# Side-chain swaps in a minibinder against bacterial ferredoxin

The target was a bacterial ferredoxin: MAYVVADPCIKCKYTDCVEVCPVNCFYEGANFLVIHPDECIDCGACEPVCPTKAIFPETELPEQWKEYKALNADLSTKWPNIAEKKSALPEAEEFKSKDGKRSLLDPAPGS

The starting minibinder: SEAMMRAFRREIKEFMRDLERKYGKDGMKQLLIRAAKDDKARKAVKAMHNRERAKVMARVEAEFAQ

This is the structural model for those sequences.
Amino acid sequence: MAYVVADPCIKCKYTDCVEVCPVNCFYEGANFLVIHPDECIDCGACEPVCPTKAIFPETELPEQWKEYKALNADLSTKWPNIAEKKSALPEAEEFKSKDGKRSLLDPAPGS
Amino acid sequence: SEAMMRAFRREIKEFMRDLERKYGKDGMKQLLIRAAKDDKARKAVKAMHNRERAKVMARVEAEFAQ
């Protein structure tokens, strides 16, 4: 079982979760983060530190965000690993309390 | 190698379980919540994880080199 990054992370990318992950299983896109489901050790450390409350155990993923399980698995094989906290995106505070952001997800890898 | 990385992740998982036994589920949750709000606490958690990752990786690498 693994944790999944869902919709609230899009356009924010605060990366607090990256700093507390003991196995560095996060991968970064231009405006989103994903968890590699096979590398995740199911420790739950990332969930309470996420400012947008975007991270869920896969068994508690809200119905409206079920697609993010497969999306995390796929994008974690394509995007670069991130092991250090970075500044949130410039628009993070604007999008922090918004959901329904799926169409805003940028498929480009982070840098 | 995949086998080495699986061993590494298994060892780190045991470390995290040991922390939970030492501090309790509530103690671990309180530490993480404090880390979300306090830069000093956050850096301490990161430093602890970095040290344990390095120690476990060195041990696993030595085992797989034999």

All structures and binding effects here were computed, and none was measured.

## I12M and R42G

The I12M/R42G mutant had lower predicted affinity than the starting sequence. Originally, the binder's I12 in helix 1 lay against target P22, V23 and I41, while its R42 in helix 3 formed a salt bridge with target E19. The mutant could not be placed reliably, so neither swap could be singled out. The start remained the parent sequence.

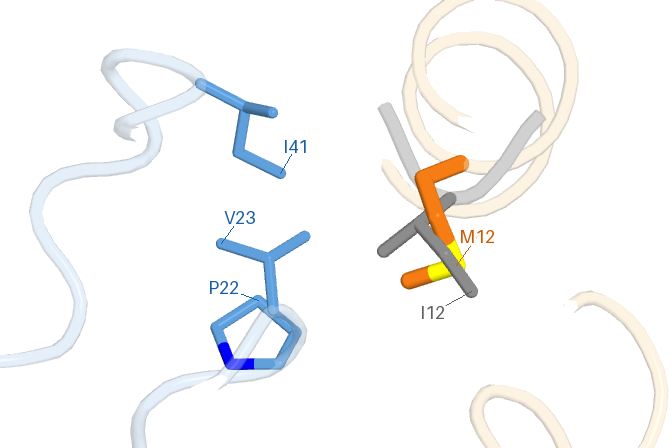
I12M laid onto the parent's pose, with the old side chain gray, the new one orange and target P22, V23 and I41 blue. Only one of the repeated predictions is pictured each time, with dashes for its possible hydrogen bonds; the description keeps to bonds found in a majority of the models.

## K13R and D26E

The K13R/D26E mutant was predicted to be a far better binder than the parent sequence. Binder position 13, in helix 1, rested against target I41 as either lysine or arginine, and position 26, in helix 2, had no lasting target contact before or after. These contacts did not explain the gain. Both swaps were carried forward.

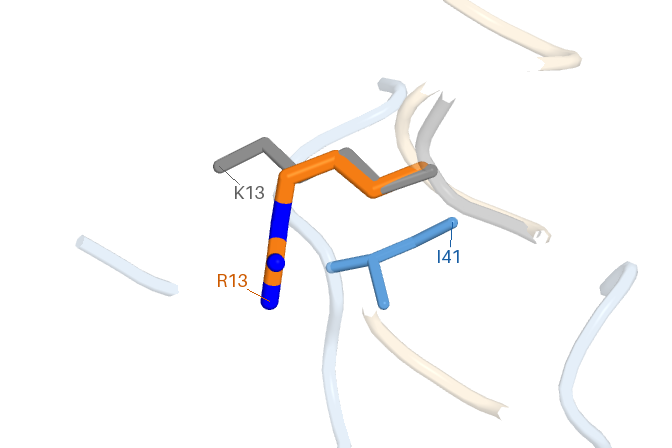
K13R beside target I41.

## I12M and F15Y

As a result of I12M and F15Y, predicted affinity increased, and both helix 1 swaps were kept. Methionine preserved the hydrophobic contact with target P22 and V23, while tyrosine grazed target P22, which phenylalanine had not steadily reached.

Elsewhere, binder R9 gained a hydrogen bond to the backbone of target D38. Binder R42 lost its salt bridge, and R13 and R53 stopped packing against target I41 and P22, respectively. The benefit may have come from this rebalancing, but could not be assigned to either swap.

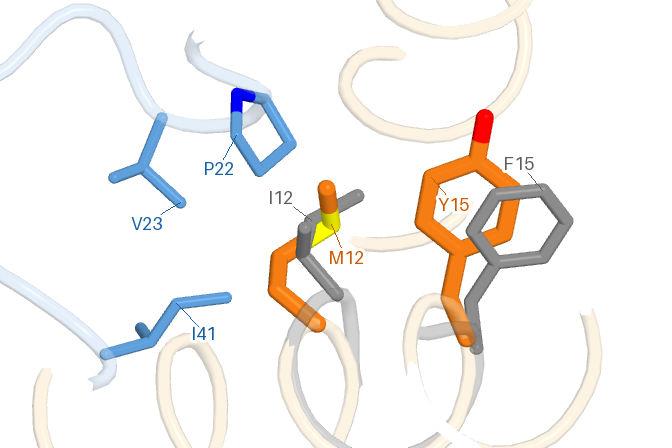
I12M and F15Y with target P22, V23 and I41.

## M12I and M16K

Our model estimated that M12I with M16K greatly diminished binding, and both were dropped. In the parent sequence, these helix 1 methionines together covered target P22, V23 and C43. The mutant had no dependable pose. Burying lysine's charge on that nonpolar patch was a plausible cost, although M12I may also have contributed.

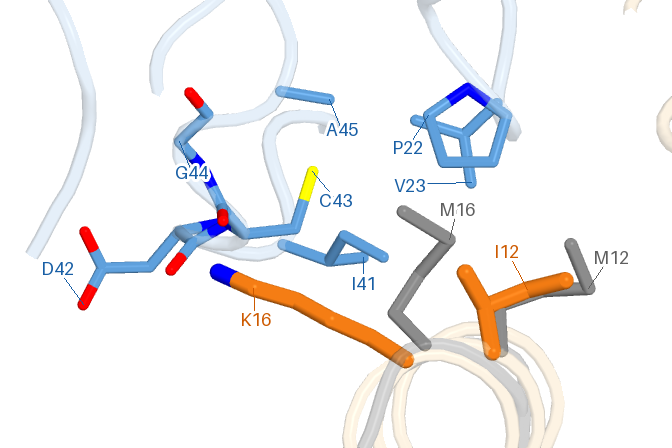
M16K and M12I laid onto the parent's pose, near target P22, V23, I41 and C43.

## R42P and K46R

Predicted affinity was far lower for the R42P/K46R mutant than for the parent sequence, which was retained. In binder helix 3, R42 had leaned on target E19 and K85, while K46 had formed a salt bridge with target E19 and a hydrogen bond to the backbone of target A83.

Both positions disengaged and the binder shifted. Proline may have distorted the helix, or the bulkier arginine may have fitted poorly in lysine's place.

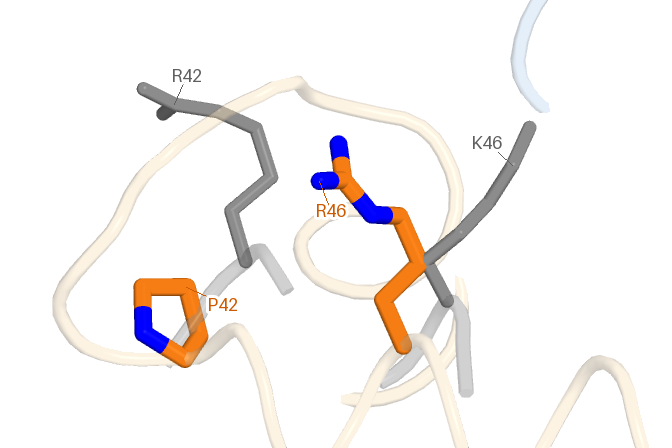
K46R and R42P, with the parent binder laid onto the new pose.

## R13Y and R53S

Against ferredoxin, the R13Y/R53S mutant was expected to be a far worse binder than the parent sequence. Binder R13 and R53 (helix 3) had donated hydrogen bonds to the backbone of target I41 and P22, respectively. No trustworthy pose emerged, but a rigid ring and a short serine might struggle to match arginine's flexible reach. Neither was kept.

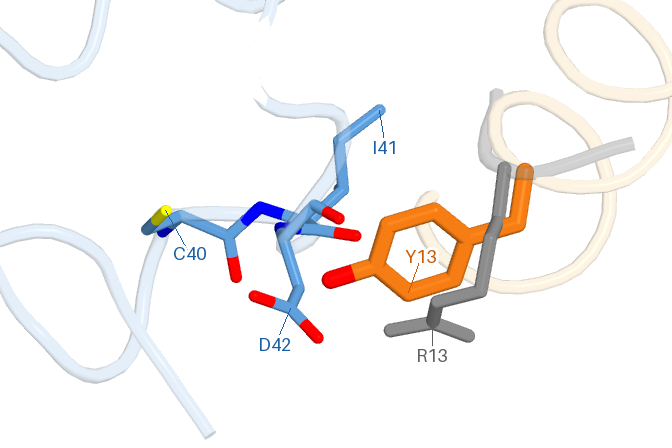
R13Y laid onto the parent's pose, beside target C40, I41 and D42.

## R42G

With R42G alone, predicted affinity rose, and the swap joined the parent sequence. Arginine had lain against target E19 and K85, whereas glycine only brushed E19. Binder K46 gained hydrogen bonds to target N24 and the backbone of target V18, and the backbone of binder A36 gained one to target K85.

Removing a large side chain probably let its neighbors settle closer. The same swap had fared worse alongside I12M in the starting sequence, which suggested that its value depended on the surrounding residues.

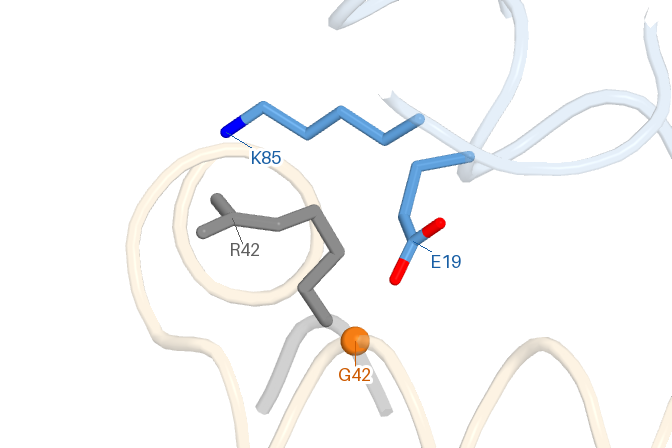
R42G with target E19 and K85.

## R13I

Our model estimated that R13I sharply weakened binding, so arginine stayed. Isoleucine could rest against target I41, but its side chain could not replace the hydrogen bond to that residue's backbone. The binder moved, with R9 losing its bond to target D38 and M12 leaving target P22. New contacts, including a salt bridge from binder R9 to target E39, apparently did not compensate.

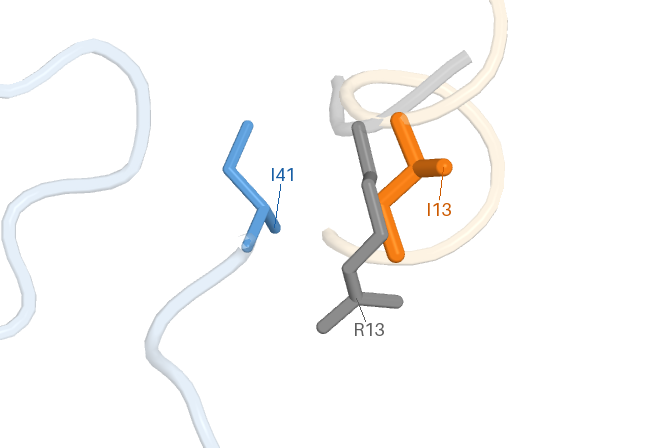
R13I near target I41, with the parent binder laid onto the new pose.

## K43N and H49I

The K43N/H49I mutant had far lower predicted affinity than the parent sequence and was set aside. In binder helix 3, K43 had only skimmed target E19, but H49 had hydrogen-bonded to the backbone of target V20 and sat against target P22. Neither replacement held a contact, and the pose changed. Losing histidine's combination of ring and donor seemed the likelier cause, though it was not tested alone.

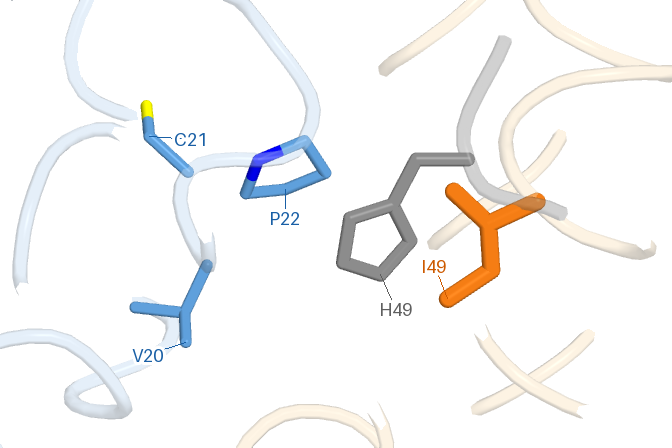
H49I with target V20, C21 and P22.

## M12I and I33S

The M12I/I33S mutant was modelled as a much poorer binder than the parent sequence, and neither swap was kept. Binder M12 had covered target P22 and V23, while I33 in helix 2 had lightly touched target P48 and V49. The mutant's placement was uncertain. Isoleucine had reached both of those M12 partners in earlier designs, so the loss of hydrophobic bulk at 33 may have mattered too.

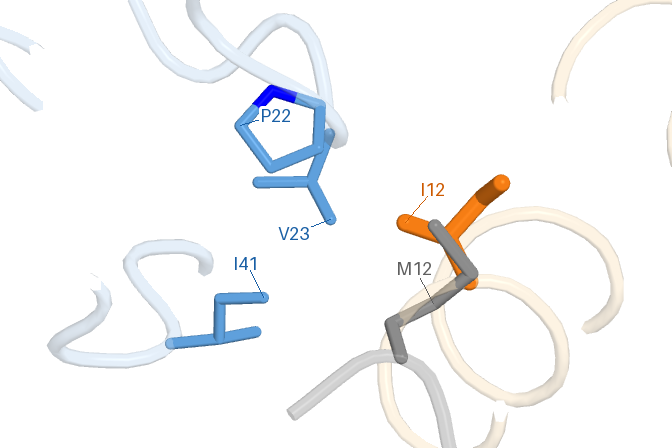
M12I with target P22, V23 and I41.

## R13K and K29S

After R13K and K29S, predicted affinity roughly held, and the parent sequence stayed. Binder position 13 traded its backbone hydrogen bond for packing against target I41 and a salt bridge with target D42. In helix 2, serine retained only a trace of K29's contact with target P48. Lysine thus looked workable at 13, which cautioned against crediting the earlier K13R/D26E gain to arginine alone.

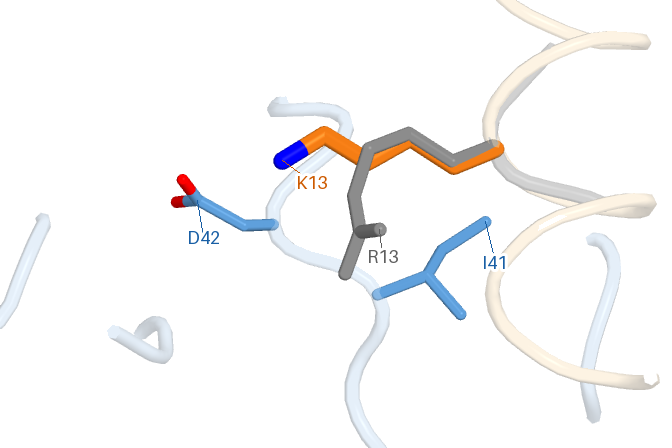
R13K with target I41 and D42.

## A35M

Our model estimated that A35M greatly reduced binding, and it was rejected. This helix 2 alanine had scarcely reached target E19 and V20, whereas methionine pressed against both. The added bulk may have crowded a close approach or shielded the target's carboxylate from water. More contact did not mean a better predicted fit.

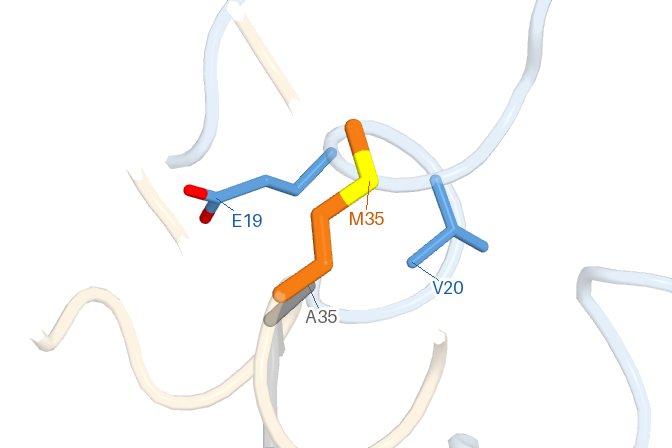
A35M with target E19 and V20.

## A36S

The A36S mutant was similar to the parent sequence in predicted affinity. Either residue in binder helix 2 nestled against target D16 and V49 and hydrogen-bonded through its backbone to target K85. That bond needed no particular side chain, and the small hydroxyl seemed to add little. Alanine was retained.

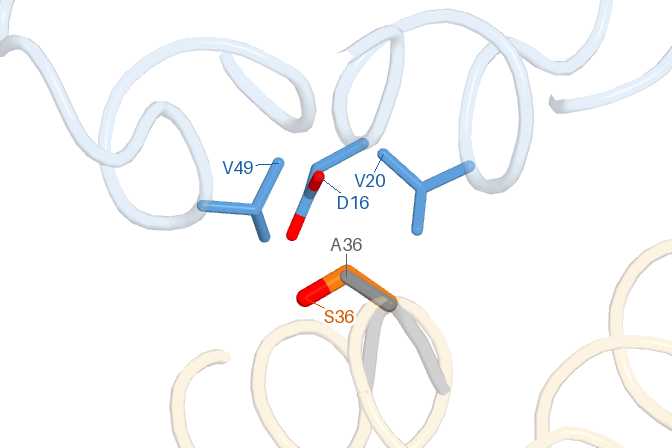
A36S with target D16, V20 and V49.

## K29R

The K29R mutant was predicted to be about as good a binder as the parent sequence and was not adopted. Lysine had rested on target P48, while arginine found no stable partner. That contact therefore appeared dispensable.

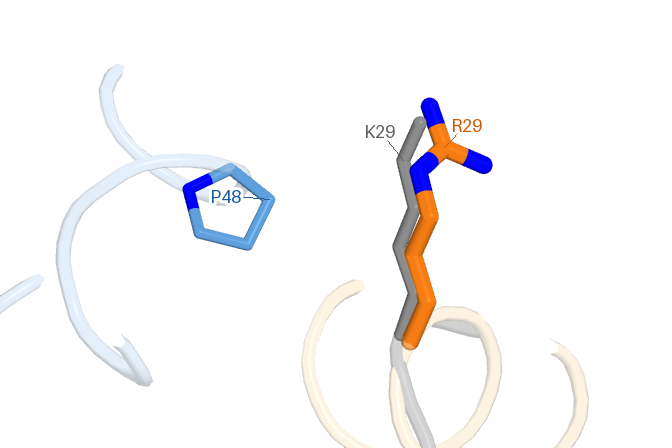
K29R near target P48.

## A54E

With A54E, computed affinity stayed about level. This helix 3 position made no persistent target contact with either side chain, which probably explained why the added charge was tolerated. The parent sequence was unchanged.

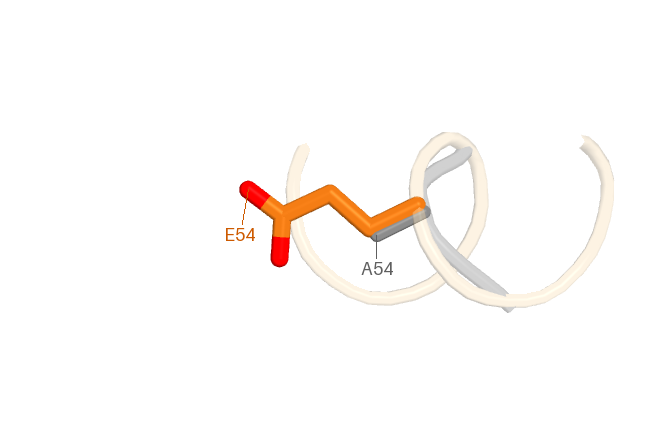
A54E on the binder.

## M12D and K37E

Our model estimated that M12D with K37E severely diminished binding, and both were discarded. Binder M12 had covered nonpolar target P22 and V23, and K37 in helix 2 had formed a salt bridge with target D16. No reliable pose was found. Either a buried aspartate or a glutamate facing another acid could have been responsible.

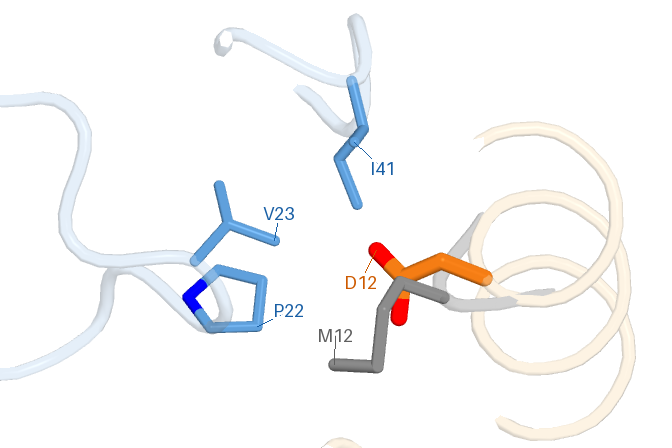
M12D laid onto the parent's pose, beside target P22, V23 and I41.

## M5R and K29E

Predicted affinity for the M5R/K29E mutant was close to that of the parent sequence, which was kept. Binder position 5 in helix 1 had no steady partner either way, and glutamate at 29 lay against target P48 as lysine had. Even charge reversal appeared tolerable there.

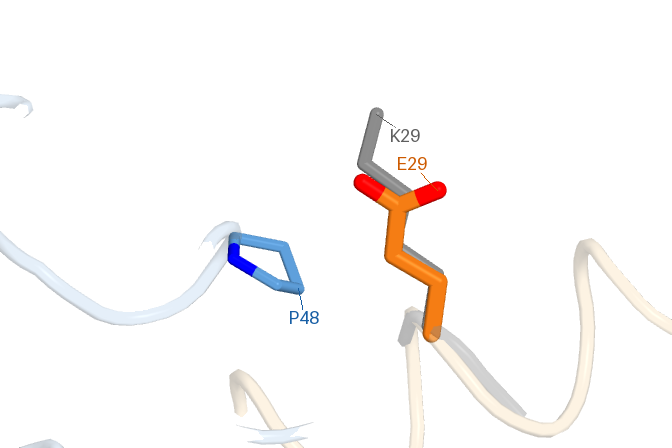
K29E near target P48.

## The resulting sequence

The best design carried I12M, K13R, F15Y, D26E and R42G, and was predicted to bind far better than the start, with a confidently modelled interface.

Its sequence: SEAMMRAFRREMREYMRDLERKYGKEGMKQLLIRAAKDDKAGKAVKAMHNRERAKVMARVEAEFAQ

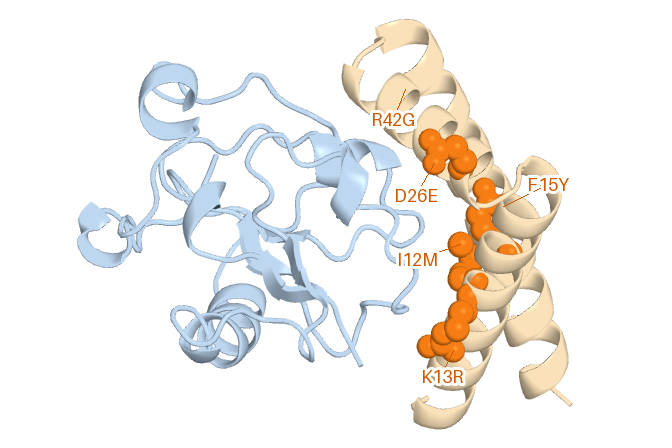
The final complex, with the target pale blue, the binder pale orange and side chains that differ from the start as orange spheres.

## What this ferredoxin wants from a binder

The predictions favored hydrophobic side chains at binder positions 12 and 16, where methionines covered target P22, V23 and C43. Binder L32 added nonpolar contact with target V20 and A45.

Around that patch, they favored hydrogen-bond donors able to reach the target's backbone: binder R9 to target D38, R13 to target I41, K46 to target V18 and A83, H49 to target V20, and R53 to target P22. A long, positive side chain seemed to suit binder position 13, and K37 paired with target D16.

Small residues were favored at binder positions 35 and, in the later background, 42, while alanine and serine both served at 36. Positions 5, 29 and 54 tolerated the swaps tried.

The predictions argued most directly against isoleucine at binder position 13 and bulk at 35. Paired swaps also cautioned against charge at 12 or 16, an acid at 37, proline at 42, serine at 33, and removing the donors at 49 and 53.